Designing a minibinder for a Leucobacter MarR-type protein

How does a small protein grip a surface that mixes oily side chains with polar groups? Burying the first is favorable, but the second give up water and need new partners. That is the problem posed by this site on an HTH marR-type domain-containing protein from Leucobacter.

Target sequence: MSTSIALSVIASQAQQPVDAVLRRHGLNLRKYGALRHISASPGVSFSELARRFDITVQSMHTLVAALITADLLESAIPNPGEAAELSITEAGRSLLAQLATDIAAIDAELFGEAASPEWRALGEAVTRVTMAELYSSRD

Starting minibinder, 90 residues: MLLARRTFEEDGFTVTIEYWEDDRGNTYFVIYVRDENGRVVPLALIYEEDGDVVVELFFRRSADPEVLARAARVLLAVVGNKELLEEVAR

The two are predicted to dock like this:
């Protein structure tokens, strides 16, 4: 059995409850990621977001429009002639706080003290690999 | 990249049409209105895909039906106004 294939199956299982929580709020992982990124970097441009999420600027406009329509983001033009600037709304901040709690609960069930030793070890390994990737930025 | 922006009044709304170019050179329009506080309320994107003109709409089902009807009328007036879109794209 390929470890790469097995890993993709396991990842899908862990992702299902997160997807369900996001879906209840009209989100998916990409929208959630964009909302988080804008919260951390107010005023980020559409072009920069598109580049960071590896999608077209057009696709990012569609995604952001959905978040604005949901009152989770806002867009304003600070000065005439300037590009619109994005920021998170109070509703967006409140939703992110709730989701952080919900996702932490999911992680505790999957990888916490009540989980099997195998699943706890997997969670620890994912953390180690993720931290290593963050510090080994390429380009 | 934002290439052009036009703002005008239509059916009681302040309407803005933006003309954009993506990193691959494809162009598209972003259409929105602004509320009294300057907040953007998106209405549509217009672009070409495989030779077809595509209009993506940003209306929510829960919106007040009267607001939806007015926004739809404004959107149709813009989308159906080829001269206006061509002028913005110049």
């Amino acid at each position: 059995m390929s470890t790469s294939i097995a890993l993709s199956v396991i990842a899908s299982q862990a992702q299902q409850p997160v997807d369900a929580v996001l879906r209840r709020h009209g989100l998916n992982l990409r929208k959630y990621g964009a909302l988080r990124h804008i919260s951390a970097s107010p005023g980020v441009s559409f072009s920069e977001l598109a580049r960071r999420f590896d999608i077209t600027v057009q696709s990012m406009h569609t995604l952001v429009a959905a978040l604005i329509t949901a009152d989770l983001l806002e867009s304003a033009i600070p000065n005439p002639g300037e590009a619109a600037e994005l920021s998170i709304t109070e509703a967006g901040r409140s939703l992110l706080a709730q989701l952080a709690t919900d996702i932490a609960a999911i992680d505790a069930e999957l990888f916490g003290e009540a989980a099997s030793p195998e699943w706890r070890a997997l969670g620890e390994a994912v953390t180690r690999v993720t931290m290593a990737e963050l510090y080994s930025s390429r380009d | 990249m934002l290439l052009a922006r036009r703002t005008f009044e239509e059916d009681g709304f302040t309407v803005t049409i933006e003309y954009w170019e993506d990193d691959r050179g494809n162009t598209y329009f972003v259409i929105y209105v602004r509320d009294e506080n300057g907040r953007v309320v998106p209405l549509a994107l217009i672009y070409e895909e495989d030779g077809d003109v595509v209009v993506e709409l940003f209306f929510r089902r829960s919106a007040d039906p009267e607001v939806l009807a007015r926004a739809a009328r404004v959107l149709l007036a813009v989308v159906g106004n080829k001269e206006l879109l061509e002028e913005v794209a110049r």

Every complex here is computed, and every binding outcome is predicted rather than measured. Each step changes the parent, meaning the best design so far. Residues belong to the binder unless marked as the target's.

1. Problem: What do p.Tyr28Gln in strand 3 and p.Leu45Glu in strand 4 do to a starting design with no reliable placement on the target? Solution: The variant ranks worse. Both changes trade hydrophobic surface for polarity, but the placement stays uncertain, so contacts cannot explain the result.

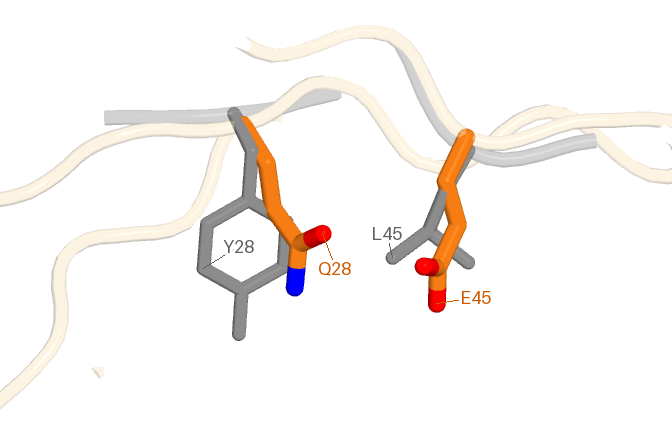
In this view of p.Tyr28Gln and p.Leu45Glu, with the old binder laid onto the new pose, old side chains are gray and new ones orange, and no target residue (otherwise blue) is near enough to draw. Here and below, any dashes link polar atoms that lie close in one sampled model; the text counts only contacts that most of the models share.

2. Problem: How does the same parent respond to p.Trp20Phe and p.Asp22Asn in strand 2? Solution: It becomes less likely to bind, by the model. Shrinking an aromatic ring and removing a charge yield no dependable interface to interpret.

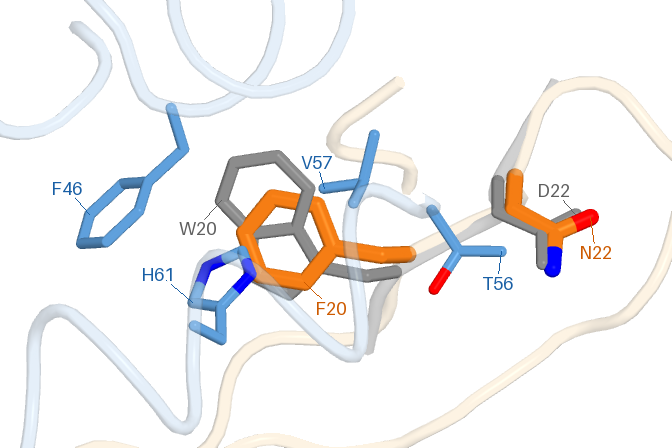
The changes p.Trp20Phe and p.Asp22Asn appear with target Phe46, Thr56, Val57 and His61.

3. Problem: What about p.Arg5Gly in strand 1 and p.Tyr32Phe in strand 3, neither with a known partner? Solution: The pair is predicted to impair binding. Docking remains unresolved, though glycine's flexibility may be a liability in a strand.

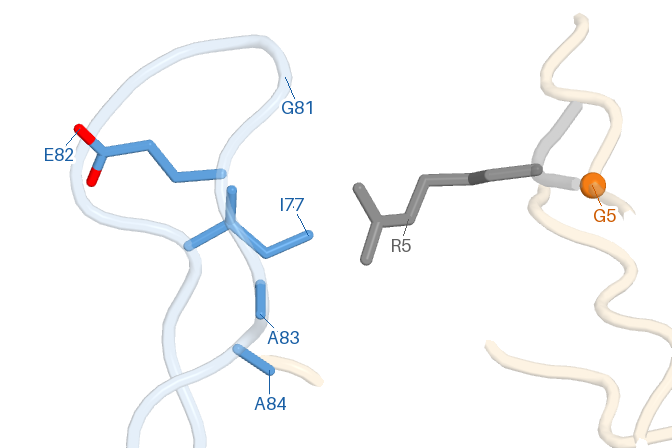
The change p.Arg5Gly is shown with target Ile77, Gly81 and Glu82.

4. Problem: What follows from p.Met1Ile and p.Arg5Lys in strand 1, p.Glu18Lys in strand 2 and p.Arg39Met in a loop? Solution: This design ranks worse, and the start remains the parent. Again there are no trustworthy contacts to suggest why.

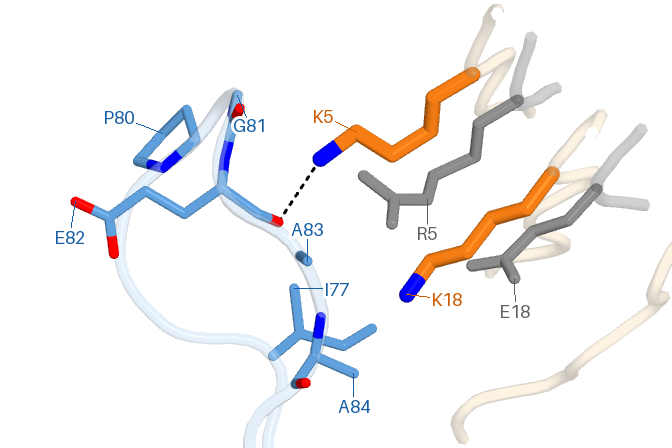
The changes p.Arg5Lys and p.Glu18Lys appear with target Ile77, Pro80, Gly81 and Glu82.

5. Problem: What happens with p.Asp22Asn in strand 2 and the loop changes p.Asp23Glu, p.Arg24Glu and p.Arg61Gln? Solution: Binding is predicted to improve, and all four carry forward. A defined interface appears: Asn22 hydrogen-bonds to target Gln58, and Glu24 touches target Thr56. Glu23 lies against target Thr56 and Val57, bonding to the latter's backbone, while Gln61 has no consistent partner. Glutamate's extra reach at position 23 may help, although no change is tested alone.

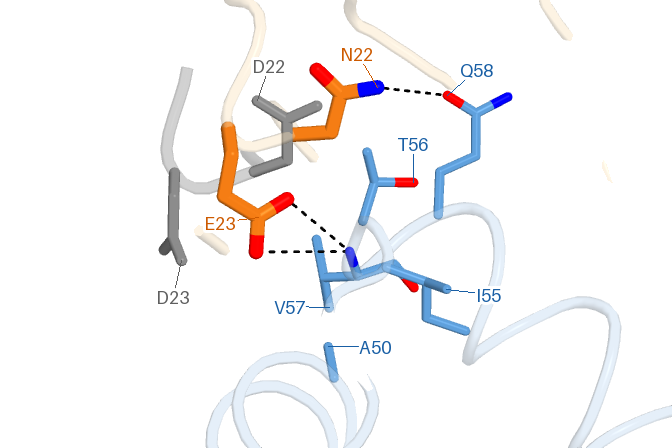
The changes p.Asp23Glu and p.Asp22Asn are drawn with target Thr56, Val57 and Gln58.

6. Problem: Glu23 holds the backbone of target Val57, and loop residue Arg60 touches target Thr69. Tyr28 rests on target Val57, Gln58 and His61, hydrogen-bonding to that glutamine's backbone and to the histidine. What do p.Glu23Lys, p.Tyr28Glu and p.Arg60His do? Solution: The design ranks far worse and no longer docks reliably. Losing the tyrosine ring and reversing the charge at position 23 are both plausible causes.

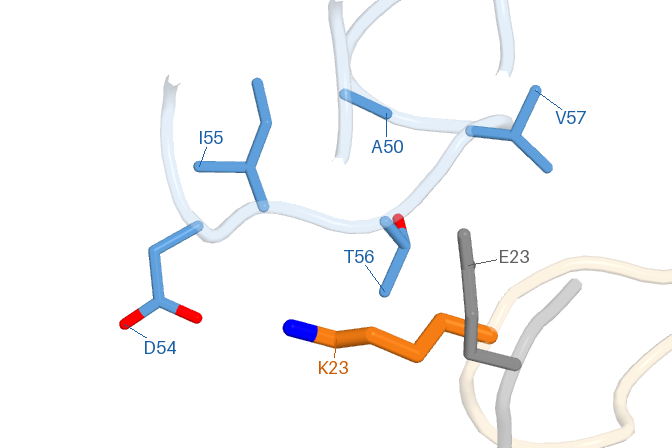
With the variant laid onto the parent's pose, p.Glu23Lys appears beside target Asp54, Thr56 and Val57.

7. Problem: Loop residue Val40 touches target Ser75 and pairs with it backbone to backbone, while Pro42 in strand 4 meets target Ala65 and Ile68. How do p.Val40Ile and p.Pro42Ala fare? Solution: The variant is far more likely to bind, by the model, and becomes the parent. Ile40 contacts target Ile68, and Ala42 makes no lasting contact. Elsewhere, Arg5 reaches target Pro78, while Arg34 meets target Ile77 and bonds to the backbone of target Ser75. Removing a rigid proline may let the sheet settle differently, but the two changes cannot be separated.

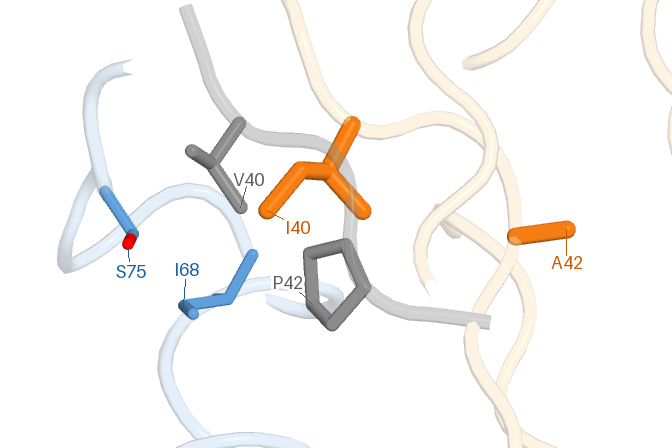
With the old binder laid onto the new pose, p.Val40Ile and p.Pro42Ala appear beside target Ile68 and Ser75.

8. Problem: Glu24 grazes target Thr56, Tyr28 retains its contacts, and Leu43 in strand 4 touches target Ala65. Phe58 in strand 5 covers target Thr62, Ala65, Ala66 and Thr69. What comes of p.Glu24Ala, p.Tyr28Ala, p.Leu43Tyr and p.Phe58Leu? Solution: They are predicted to impair binding severely. The placement becomes uncertain, perhaps because two rings that covered the target helix are gone.

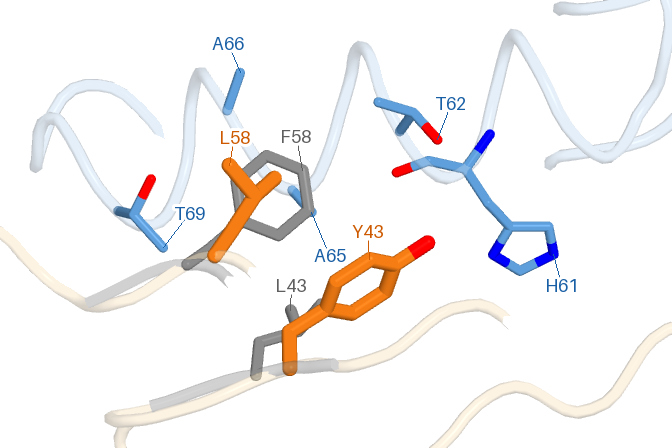
The changes p.Phe58Leu and p.Leu43Tyr are shown with target Thr62, Ala65, Ala66 and Thr69.

9. Problem: Glu23 and strand 3's Arg34 bond to the target backbone, and Arg60 now forms a salt bridge with target Asp71. What is the effect of p.Glu23Asp, p.Arg34Glu and p.Arg60Lys? Solution: The result ranks far worse. Lys60 keeps the bridge, but Asp23 disengages, Glu34 only brushes target Ile77, and Asn22 loses its bond to target Gln58. Aspartate may be too short, and glutamate cannot replace arginine as a hydrogen-bond donor.

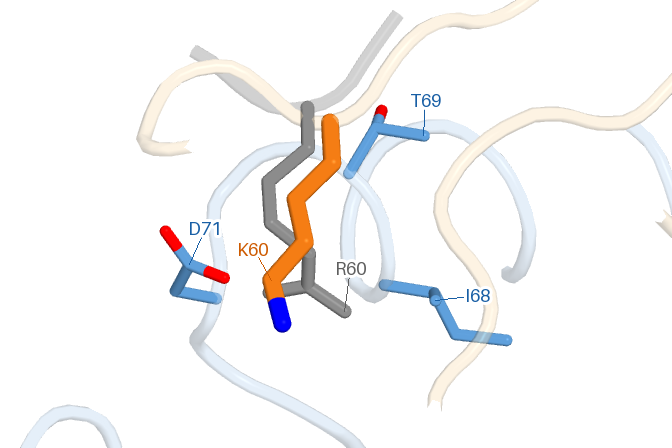
The change p.Arg60Lys appears with target Ile68, Thr69 and Asp71.

10. Problem: Arg5 lies on target Pro78 and bonds to the backbone of target Glu82, while Glu23 holds target Thr56 and Val57. Where do p.Arg5Tyr and p.Glu23Lys lead? Solution: By the model, binding is less likely. Tyr5 touches target Gly81 instead, and Lys23 finds no stable partner. The lost backbone bonds at both positions probably contribute.

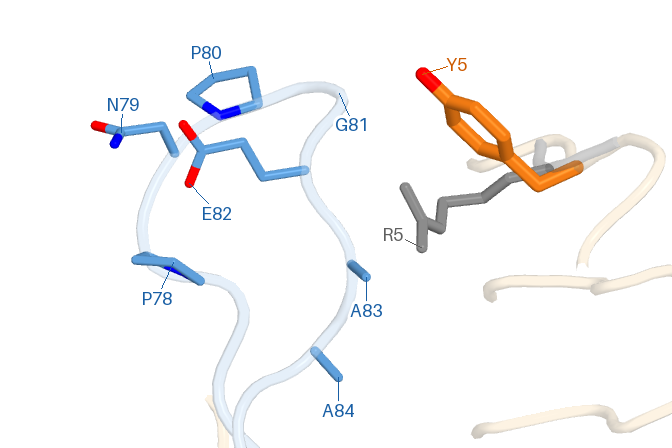
The change p.Arg5Tyr is drawn with target Pro78, Gly81 and Glu82.

11. Problem: Trp20 spans target Val57 and His61, and Ile40 meets target Ile68. What do p.Trp20Tyr and p.Ile40Val bring? Solution: The pair ranks worse. Val40 still reaches target Ile68, but Tyr20 keeps only target His61, and Glu23 loses its backbone bond. Tryptophan's larger ring may help seat the neighboring loop.

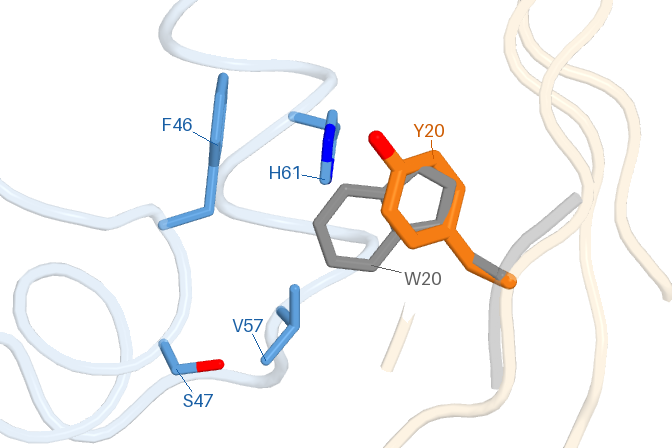
The change p.Trp20Tyr appears with target Phe46, Ser47, Val57 and His61.

12. Problem: Met1 skims target Val57, and Arg39 skims target Asp71. How do p.Met1Gln and p.Arg39Val compare with the parent? Solution: Predicted binding is essentially unchanged, and the parent stays. Gln1 makes the same faint contact and Val39 has no steady one, suggesting that both positions are peripheral.

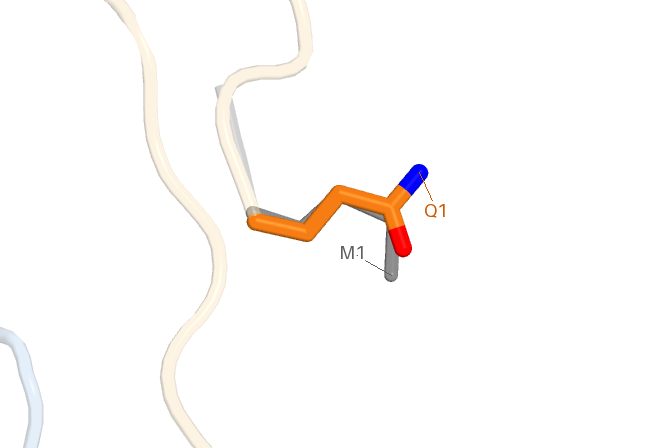
The change p.Met1Gln is shown with no target residue near enough to draw.

13. Problem: Arg5 holds the target loop, Glu18 and Glu24 graze target Pro78 and Thr56 respectively, and Leu43 meets target Ala65. What about p.Arg5Lys, p.Glu18Asp, p.Glu24Ser and p.Leu43Phe? Solution: The model makes binding far less likely. Lys5 shifts to target Gly81, Asp18 and Ser24 disengage, and Phe43 gains no new partner. Glu23 also loses its packing and Tyr28 its backbone bond, so the damage seems spread across the interface.

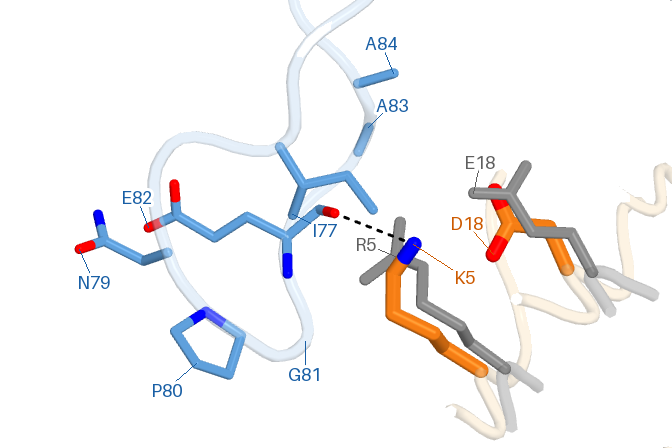
The changes p.Arg5Lys and p.Glu18Asp appear with target Ile77, Gly81 and Glu82.

14. Problem: Tyr47 in strand 4 leans on target Gln58, and Glu56 in strand 5 hydrogen-bonds to target Thr62. What follows from p.Tyr47Ser and p.Glu56Asp? Solution: The variant ranks about the same and is not kept. Ser47 hydrogen-bonds to target Gln58, while Asp56 loses contact. Either the old contacts matter little or the gain offsets the loss.

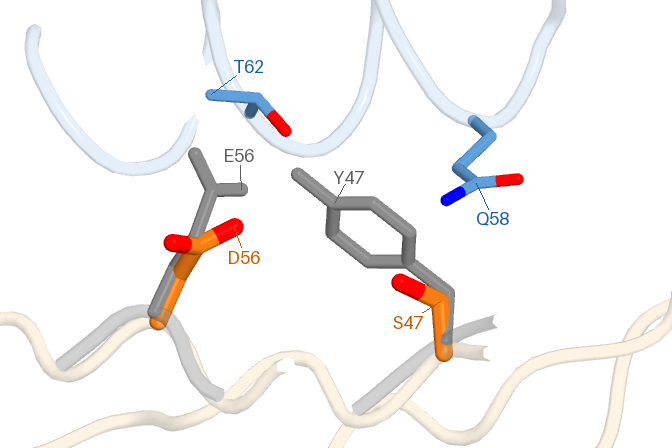
The changes p.Tyr47Ser and p.Glu56Asp are drawn with target Gln58 and Thr62.

15. Problem: Leu43 touches target Ala65, Tyr47 touches target Gln58, and the terminal Arg90 has no regular partner. What do p.Leu43Ile, p.Tyr47Ala and p.Arg90Ser do? Solution: They are predicted to improve binding, and all three enter the parent. Ile43 reaches target Ala65, Ile68 and Thr69, Ala47 just brushes target Gln58, and Ser90 stays free. Isoleucine branches close to the backbone and may fit this helix better, though the other changes could contribute.

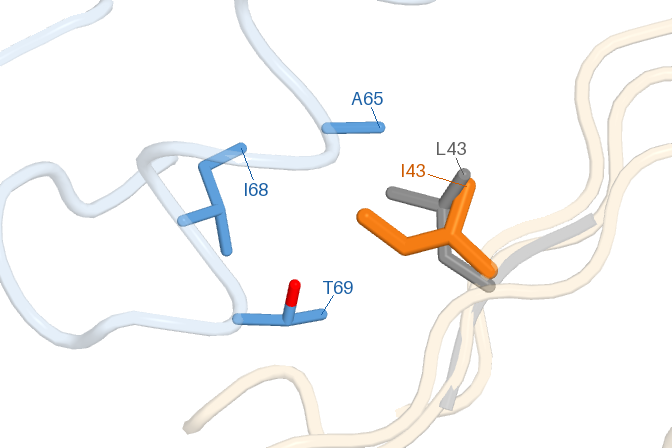
The change p.Leu43Ile appears with target Ala65, Ile68 and Thr69.

16. Problem: Arg5 engages target Pro78 and Glu82, Ile40 meets target Ile68, and Phe58 covers the target helix. How do p.Arg5Tyr, p.Ile40Tyr and p.Phe58Tyr fare? Solution: The design ranks far worse. Tyr40 adds a hydrogen bond to target Ser75, but Arg34 loses its bond to that residue's backbone. Tyr5 moves to target Pro80 and Gly81, and Tyr58 loses target Thr62. The added bulk at positions 40 and 58 may disturb a close fit.

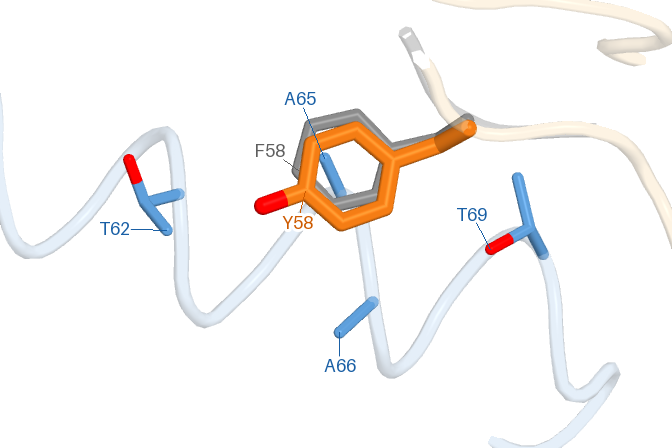
The change p.Phe58Tyr is shown with target Thr62, Ala65, Ala66 and Thr69.

The best design comes from step 15 and also carries the changes of steps 5 and 7. It ranks far better than the start, with a confidently predicted interface.

Final sequence: MLLARRTFEEDGFTVTIEYWENEEGNTYFVIYVRDENGRIVAIALIAEEDGDVVVELFFRQSADPEVLARAARVLLAVVGNKELLEEVAS

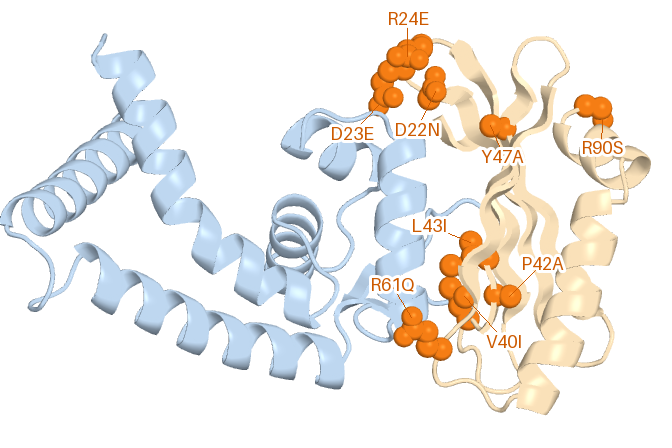
The final complex shows the target in pale blue and the binder in pale orange, with side chains that differ from the start as orange spheres.

The predictions favor close hydrophobic cover for the target helix from Val57 to Thr69: aromatic Trp20, Tyr28 and Phe58, with aliphatic Val30, Ile40, Ile43 and Leu45. Around this core they favor polar side chains with enough reach. Glu23, Arg34 and Arg5 bond to the target backbone, Asn22 bonds to target Gln58, and a positive charge at position 60 pairs with target Asp71. Positions 1, 39 and 47 appear tolerant.

Because the changes come in groups, these individual preferences are inferences. With that caution, the predictions argue against shrinking the core aromatics, placing rings at positions 40 or 43, shortening Glu23 or reversing its charge, and replacing Arg5 or Arg34.